# Nanobody mutants against a GNAT acetyltransferase

The target is a GNAT family acetyltransferase from Alloprevotella.

Target sequence: MLSIQTTDDGKTGAFKLLIDNEEVGIMEFHWENPDVFVITHTEVSPEHKGEGLGKELLAAAVDYARQKGKKIRPRCSFVELYFTRYAEQYKDVAI

Starting nanobody, numbered sequentially along the chain: EVQLVESGGGLVQPGGSLTLSCAASGFTFSIYNMAWYRQAPGKKRELVAAVLVLGITYYMDSVKGRFTISRDNAKNSVYLQMNSLRAEDTAVYYCAAHPPTGTSEDEAYWGQGTLVTVSS

Predicted structure:
């Protein structure tokens, strides 16, 4: 079974990619304030490194922020790189 | 009014090939993760292949190298190319659309299924 599951208790949360109930990737965040969440950690299972799963998790996080009208502060190296390299693409959600 | 309509199922000999198609409507196709599942009689439904929003693919081990999933966002369609078919690939194949965030499998959209029979 394929899913990207979002947990968000109003303080902390995560985007998790699951395949057959196995977590193969996670992107963790916390709310800095009601309008900004901070992505602090991105991890992809070793078996899937180099396959682009981090980008798929970022796409889910960006969609989440756009749906809610919120902003993302990058504090993990993966998201920092993407927001810098592709700044125009993410300008509506990046801080 | 969401629809997922599978086509392309049929009877095929072992070693043969078949292409399944799934046409989607009623939702924003480009932001959904798309997948093919199958269910043989008396067995649980299993994930066969997935193609994620940005095009990353996943395959169950028994179909790697034989099946290829693809999507065409302009046509709101997902495909499963099945080569080197075996008797154990006989099942009803279902197209599924998984929302981008916050969902369990209960929130996925499902087609009605298309039967693939592999026999001599």
């Amino acid at each position: 079974m394929l899913s990207i599951q979002t947990t968000d208790d109003g303080k902390t949360g995560a985007f998790k990619l699951l395949i057959d109930n196995e977590e193969v990737g996670i992107m963790e965040f916390h709310w800095e304030n009601p309008d900004v969440f901070v992505i602090t950690h991105t991890e992809v299972s070793p078996e899937h490194k180099g396959e682009g799963l981090g980008k798929e998790l970022l796409a889910a996080a960006v969609d989440y922020a756009r749906q809610k009208g919120k902003k993302i502060r990058p504090r993990c190296s993966f998201v920092e790189l993407y927001f810098t390299r592709y700044a125009e693409q993410y300008k509506d959600v990046a801080i | 009014e969401v629809q997922l309509v599978e086509s392309g199922g049929g009877l095929v000999q072992p070693g043969g090939s078949l292409t399944l198609s799934c046409a989607a409507s009623g939702f924003t196709f480009s932001i959904y993760n798309m997948a093919w599942y199958r269910q043989a009689p008396g067995k649980k439904r299993e994930l066969v292949a997935a193609v994620l929003v940005l095009g990353i693919t996943y395959y169950m081990d028994s179909v790697k190298g034989r099946f290829t999933i693809s999507r065409d966002n302009a046509k709101n369609s997902v495909y499963l190319q099945m080569n080197s078919l075996r008797a154990e690939d006989t099942a009803v194949y279902y197209c599924a659309a998984h929302p981008p965030t916050g969902t369990s499998e209960d929130e996925a959209y499902w087609g009605q299924g298309t039967l693939v029979t592999v026999s001599s």

All structures and outcomes here come from a structure prediction model rather than from measurement, and real binding may differ.

## CDR2 and the surface it faces

What does Ala50Phe do in the binder's CDR2?

Prediction: Computed binding goes down, and the starting design remains the incumbent, the best so far. Ala50 only grazes the target's Leu2, and with phenylalanine there the binder cannot be placed reliably. The site probably lacks room for a ring.

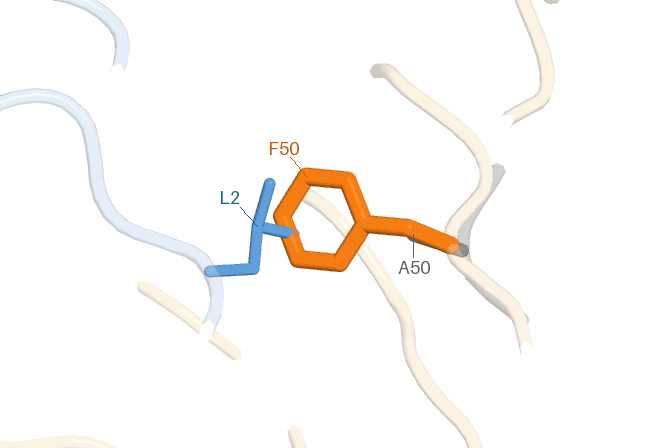
Ala50Phe laid onto the earlier pose near target Leu2, with the old side chain gray, the new one orange and the target blue. These views use one predicted model apiece and draw its polar contacts as dashes; a bond that most other predictions lack is treated as absent in the text.

How does Val53His fare in the same loop?

Prediction: Computed binding is essentially unchanged, so the incumbent stays. Val53 hydrogen-bonds through its backbone to the target's Glu56, whereas His53 only brushes target Glu56, Ala59 and Asp63. That one bond appears dispensable here.

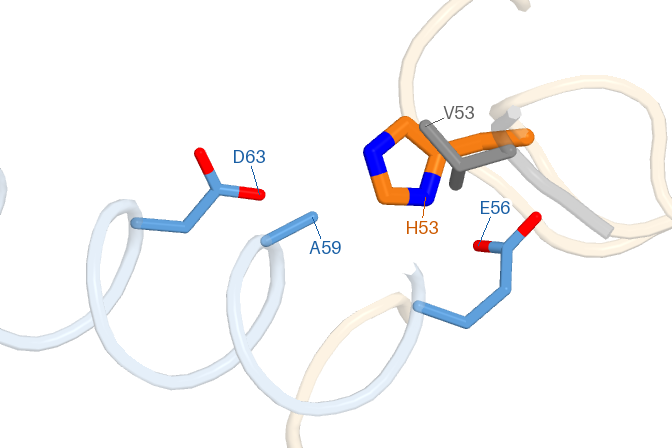
Val53His with target Glu56, Ala59 and Asp63.

What follows when Leu52Phe makes a CDR2 side chain aromatic?

Prediction: Computed binding goes up sharply, and this mutant becomes the incumbent. Leu52 rests against the target's Leu2, Leu17 and Glu56; Phe52 keeps those neighbours and also reaches target Leu53. The broader ring probably fills the hydrophobic space between strands and helix more completely. In CDR3, binder Gly102 also gains a backbone-to-backbone hydrogen bond with target Thr6.

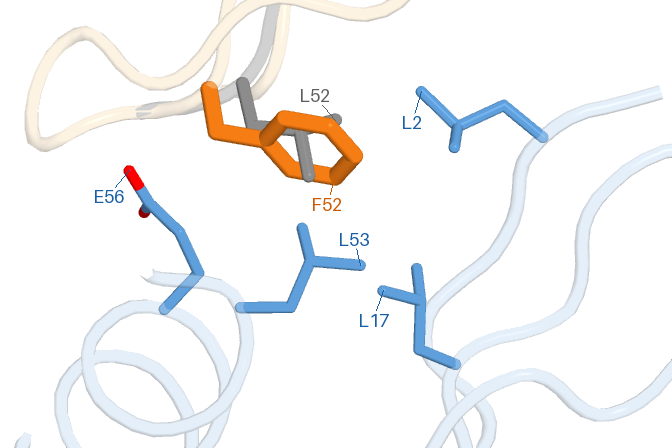
Leu52Phe with target Leu2, Leu17, Leu53 and Glu56.

What is the effect of Leu54Glu, further along CDR2?

Prediction: Computed binding falls steeply, and Leu54 is kept. The leucine lies against Lys55, Glu56 and Ala59 of the target helix, with its backbone bonded to Glu56. The mutant has no dependable pose, plausibly because it gives up nonpolar packing and brings a negative charge near that glutamate.

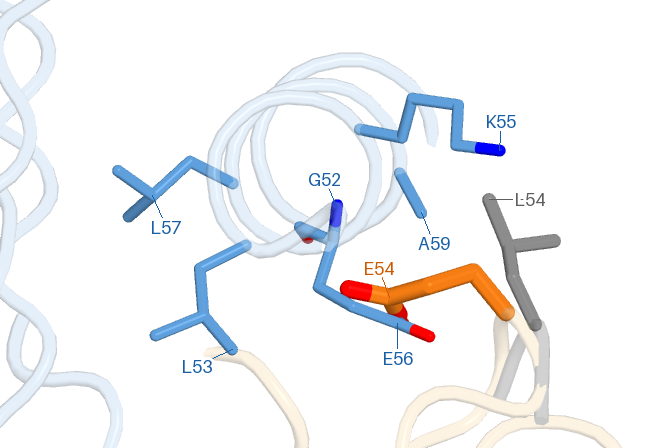
Leu54Glu laid onto the earlier pose, with target residues including Lys55, Glu56 and Ala59.

## CDR3 and CDR2 near the target's N-terminus

How does the CDR3 pair Thr103Ser/Glu105Val compare with the incumbent?

Prediction: The pair lowers computed binding and is dropped. Thr103 lightly touches the target's Thr6, and Glu105 leans on target Met1; neither replacement holds a lasting contact. Losing touch with the target may be the cost, but the two mutations' shares cannot be separated.

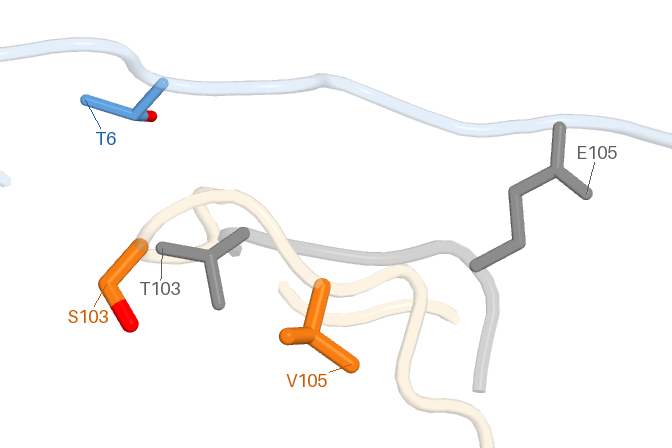
Thr103Ser/Glu105Val near target Thr6, with the old binder laid onto the new pose.

What happens with Ala50Arg in CDR2?

Prediction: Computed binding goes down heavily, so alanine stays. Its faint contact with target Leu2 gives way to a complex the model cannot settle. Since both an aromatic and a charged replacement lose ground, size is the likely shared problem, with charge perhaps adding to it.

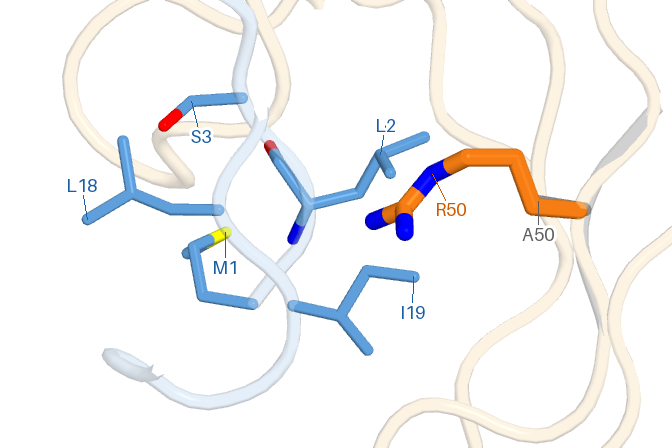
Ala50Arg laid onto the earlier pose, with target residues including Met1, Leu2 and Ile19.

Where does Ser104Leu, in CDR3, leave the design?

Prediction: Far below the incumbent in computed binding. Ser104 just reaches the target's Gln5, and leucine finds no consistent partner. So small a contact change does not explain so large a loss, though the loop itself may prefer a small polar residue.

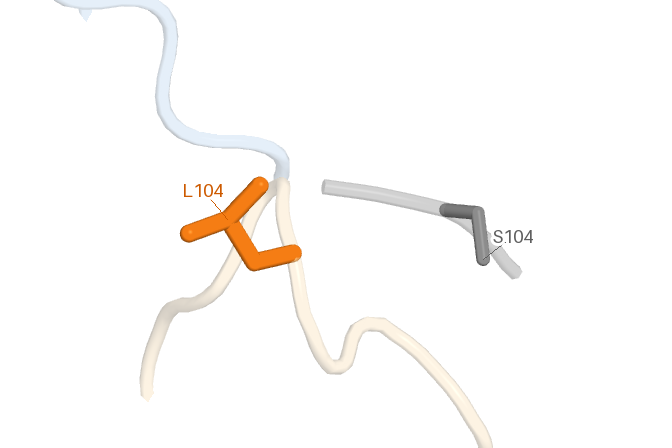
Ser104Leu, with the old binder laid onto the new pose.

What comes of Thr101Ile, which removes a hydroxyl from CDR3?

Prediction: Computed binding goes down, and threonine is retained. Thr101 sits against target Phe15 and Ala60; isoleucine keeps Ala60 but trades Phe15 for target Ile4. Binder Gly102 gains a hydrogen bond from its backbone to target Thr6 but loses its backbone pairing with Ile4. The bond from binder Val53 to target Glu56 also goes, as does the contact of binder Pro100 with target Asp63, suggesting that the mutation shifts how both loops sit.

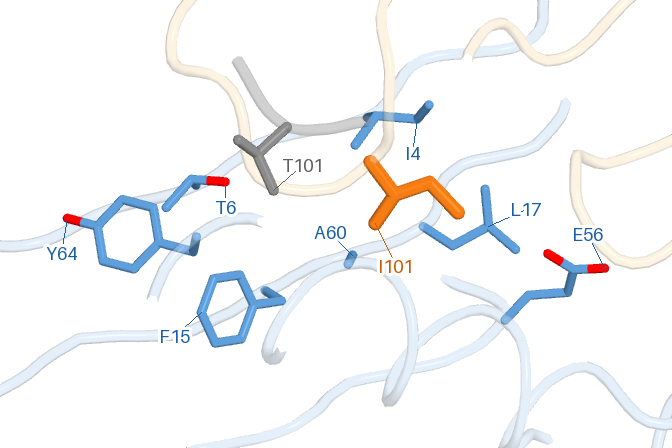
Thr101Ile with target residues including Ile4, Phe15 and Ala60.

How does the design respond to Gly102Val, one residue along?

Prediction: Computed binding goes up, and Val102 joins Phe52 in the incumbent. Like glycine, valine pairs its backbone with those of target Ile4 and Thr6, and its side chain adds packing against target Gln5. Valine's preference for extended strands may also help. The gain comes even though binder Glu105 loses its contact with target Met1.

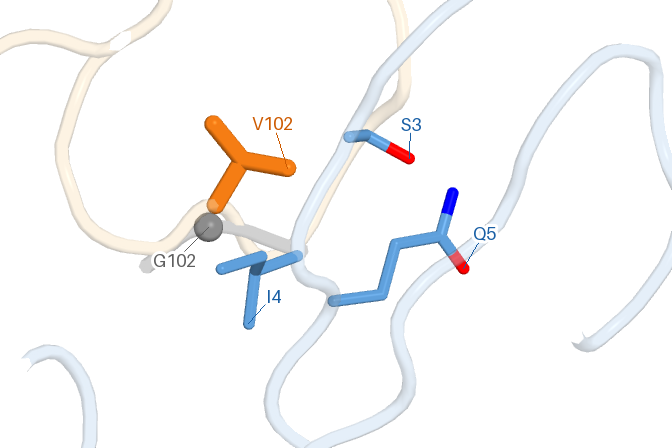
Gly102Val with target Ser3, Ile4 and Gln5.

## CDR1 beside the target helix

What does Ile31Thr change in CDR1?

Prediction: Computed binding holds about level, and the mutation is not carried forward. Either residue only skims the target's Asp63, so this position seems to contribute little.

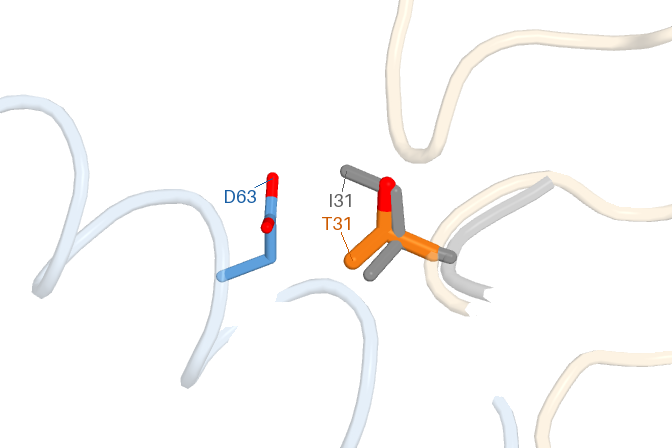
Ile31Thr with target Asp63.

## CDR2 and CDR3 across the strands and helix

What is the result of Phe52Ile in CDR2?

Prediction: A large drop in computed binding leaves Phe52 in place. The ring contacts target Leu2, Leu17, Leu53 and Glu56, while the isoleucine mutant has no trustworthy placement. Phenylalanine outranks both leucine and isoleucine, so shape and reach appear to matter beyond hydrophobicity.

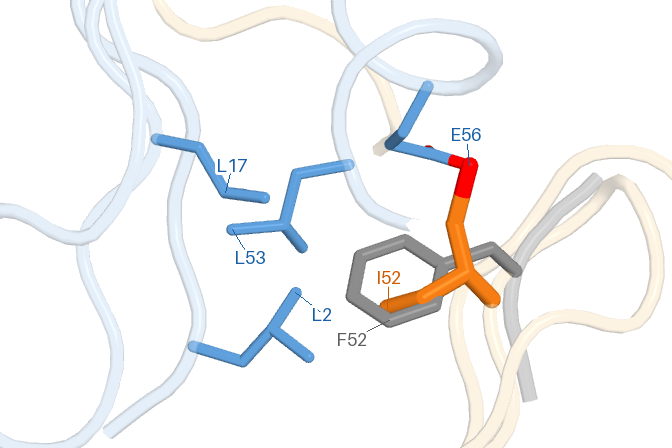
Phe52Ile with target Leu2, Leu17, Leu53 and Glu56.

How does Val102Ile, one carbon larger, perform in CDR3?

Prediction: Computed binding goes down, and valine stays. Both residues make backbone hydrogen bonds with target Ile4 and Thr6, and both lie against target Gln5. The contacts do not account for the difference.

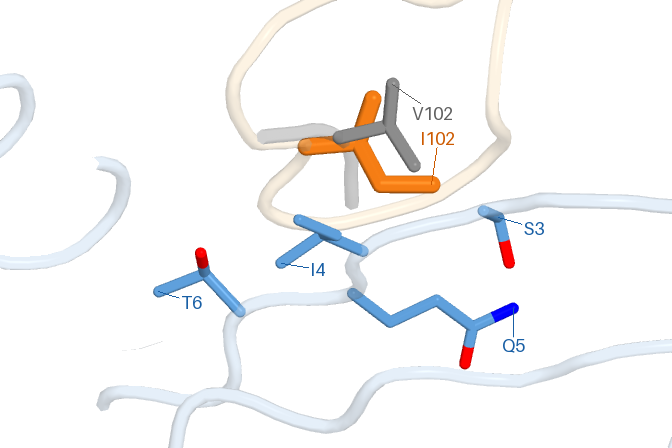
Val102Ile with target Ser3, Ile4, Gln5 and Thr6.

What does Phe52Leu/His98Phe do, with one mutation in each loop?

Prediction: Computed binding falls a long way, and the incumbent stands. There, Phe52 sits among the target's leucines, while His98 in CDR3 touches target Leu2 and hydrogen-bonds to its backbone. The mutant yields no reliable pose. Leucine has already ranked well below phenylalanine at 52, and Phe98 cannot make histidine's side-chain bond, but this pair does not reveal how much each costs.

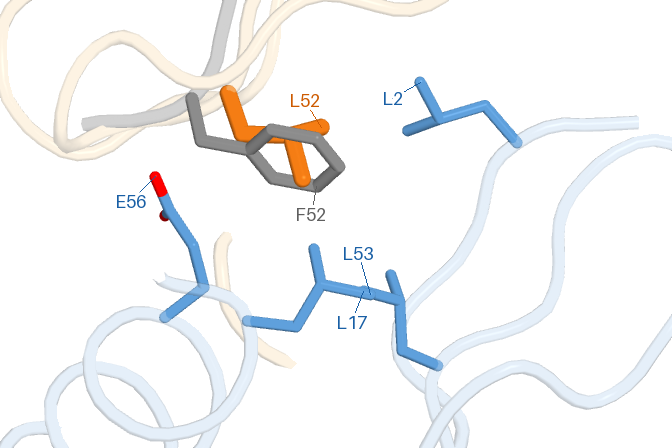
Phe52Leu with target Leu2, Leu17, Leu53 and Glu56.

What about His98Met on its own?

Prediction: This mutation brings computed binding down and is set aside. Met98 rests on target Ser3, giving up histidine's packing and hydrogen bond with target Leu2. Binder Leu47 now meets Leu2 and binder Glu105 meets target Met1, but these contacts apparently do not make up for the polar bond.

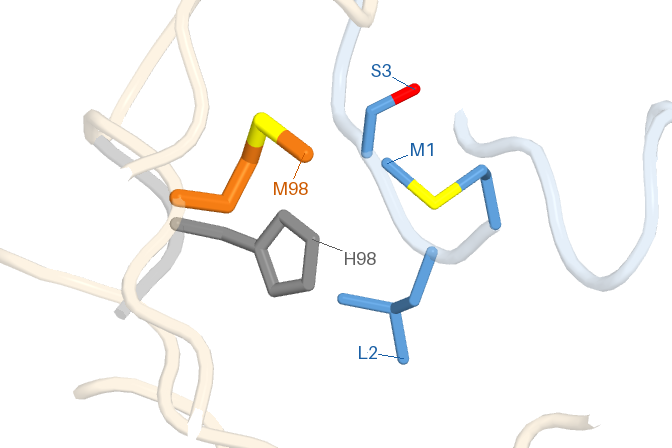
His98Met with target Met1, Leu2 and Ser3.

How does Leu54Thr/Pro100Ser fare, with a small polar residue in each loop?

Prediction: Computed binding goes down sharply, so neither mutation is kept. In the incumbent, Leu54 covers target Lys55, Glu56 and Ala59, and Pro100 meets target Asp63. The mutant cannot be positioned with confidence. Reduced helix packing or a looser CDR3 could be responsible, and neither mutation is tested alone.

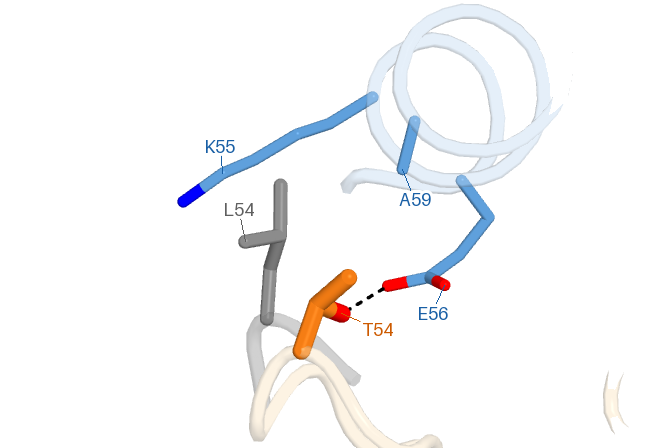
Leu54Thr with target Lys55, Glu56 and Ala59.

What follows from His98Leu in CDR3?

Prediction: Computed binding drops greatly, and His98 remains. Leucine still touches target Leu2 but cannot hydrogen-bond to its backbone. The loss comes despite new packing of binder Leu47 on Leu2 and a new hydrogen bond from binder Thr101 to target Thr6. This again points to histidine's polar bond, though the contacts leave unclear why leucine fares worse than methionine.

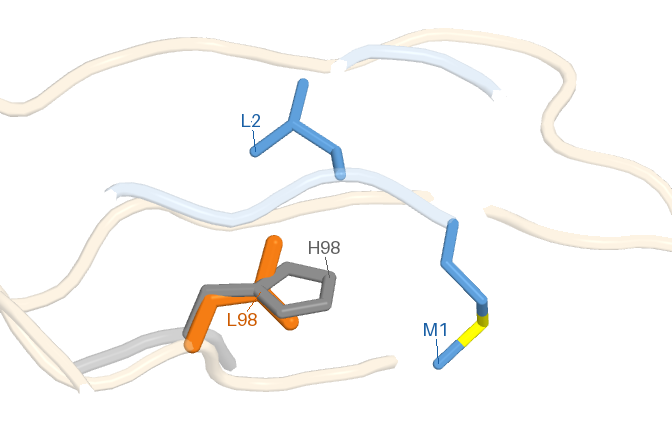
His98Leu with target Met1 and Leu2.

What is the outcome of Ile56Ala/Glu105Asn, spanning CDR2 and CDR3?

Prediction: Computed binding goes up, making this mutant the incumbent. Ala56 gives up isoleucine's contacts with target Glu51 and Leu53, but keeps those with target Gly52 and Glu56, including the bond from its backbone to Glu56. Asn105 hydrogen-bonds to target Gln5, which Glu105 only grazes. The new bond or reduced crowding at the helix may help; neither mutation can be credited alone.

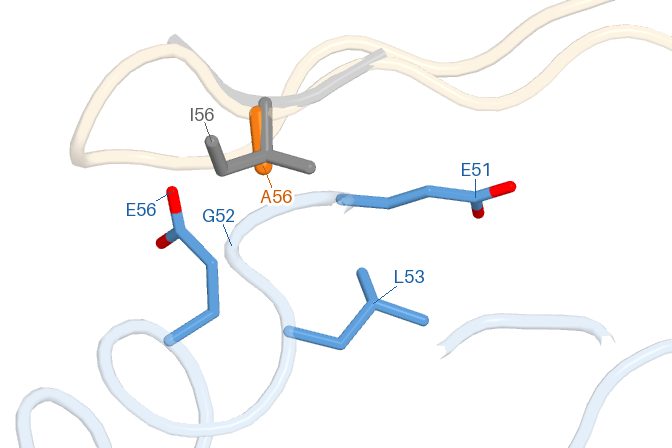
Ile56Ala with target Glu51, Gly52, Leu53 and Glu56.

What does Pro100Tyr do in CDR3?

Prediction: Computed binding goes down steeply, and proline is kept. Pro100 nestles against the target's Asp63, whereas the tyrosine mutant finds no convincing pose. The large ring may not fit, or the loop may need proline's restricted backbone.

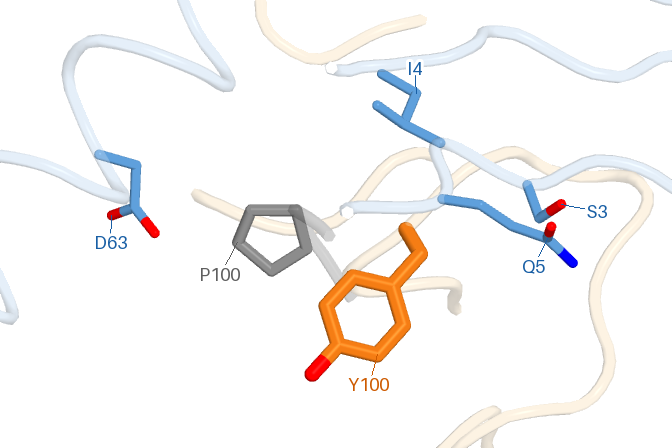
Pro100Tyr laid onto the earlier pose, with target Ser3, Ile4, Gln5 and Asp63.

## The whole interface

The best design carries Leu52Phe/Ile56Ala/Gly102Val/Glu105Asn. Its computed binding is far above that of the start, and its interface is predicted with confidence.

Final sequence: EVQLVESGGGLVQPGGSLTLSCAASGFTFSIYNMAWYRQAPGKKRELVAAVFVLGATYYMDSVKGRFTISRDNAKNSVYLQMNSLRAEDTAVYYCAAHPPTVTSNDEAYWGQGTLVTVSS

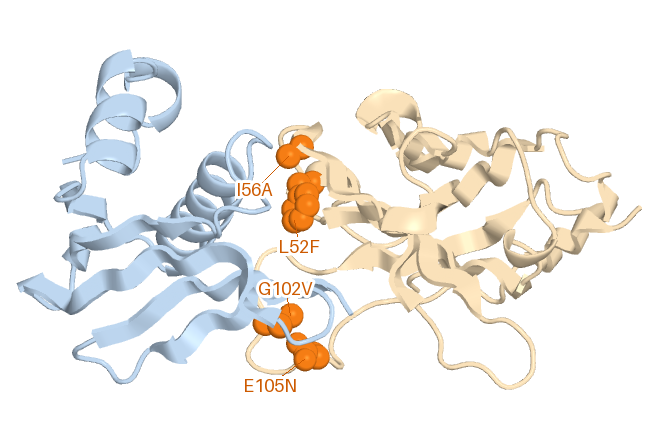
The final complex, with the target pale blue, the binder pale orange and the side chains that differ from the start as orange spheres.

In CDR2, the predictions favor phenylalanine at 52 against the target's Leu2, Leu17 and Leu53, leucine at 54 along the helix, and a small alanine at 50. The backbone of binder residues 53 to 56 hydrogen-bonds to target Glu56, and alanine suffices at 56, at least alongside Asn105.

In CDR3, they favor hydrogen bonds along the target's first strand: binder His98 to the backbone of target Leu2, binder Val102 to the backbones of target Ile4 and Thr6, and binder Asn105 to target Gln5. Binder Pro100 and Thr101 are best kept against the helix, and Ser104 is preferred to leucine despite its faint contact. Binder Tyr37 and Trp110 on target Met1, and binder Tyr58 on target Ile19 and His48, complete the modelled interface but are not varied.

The predictions disfavor bulk at binder position 50, aliphatic substitutes at 52, a negative charge at 54, nonpolar residues at 98, tyrosine at 100 and isoleucine at 101 or 102. Added hydrophobic bulk appears to pay only where its shape fits and the hydrogen bonds to the target's strand survive.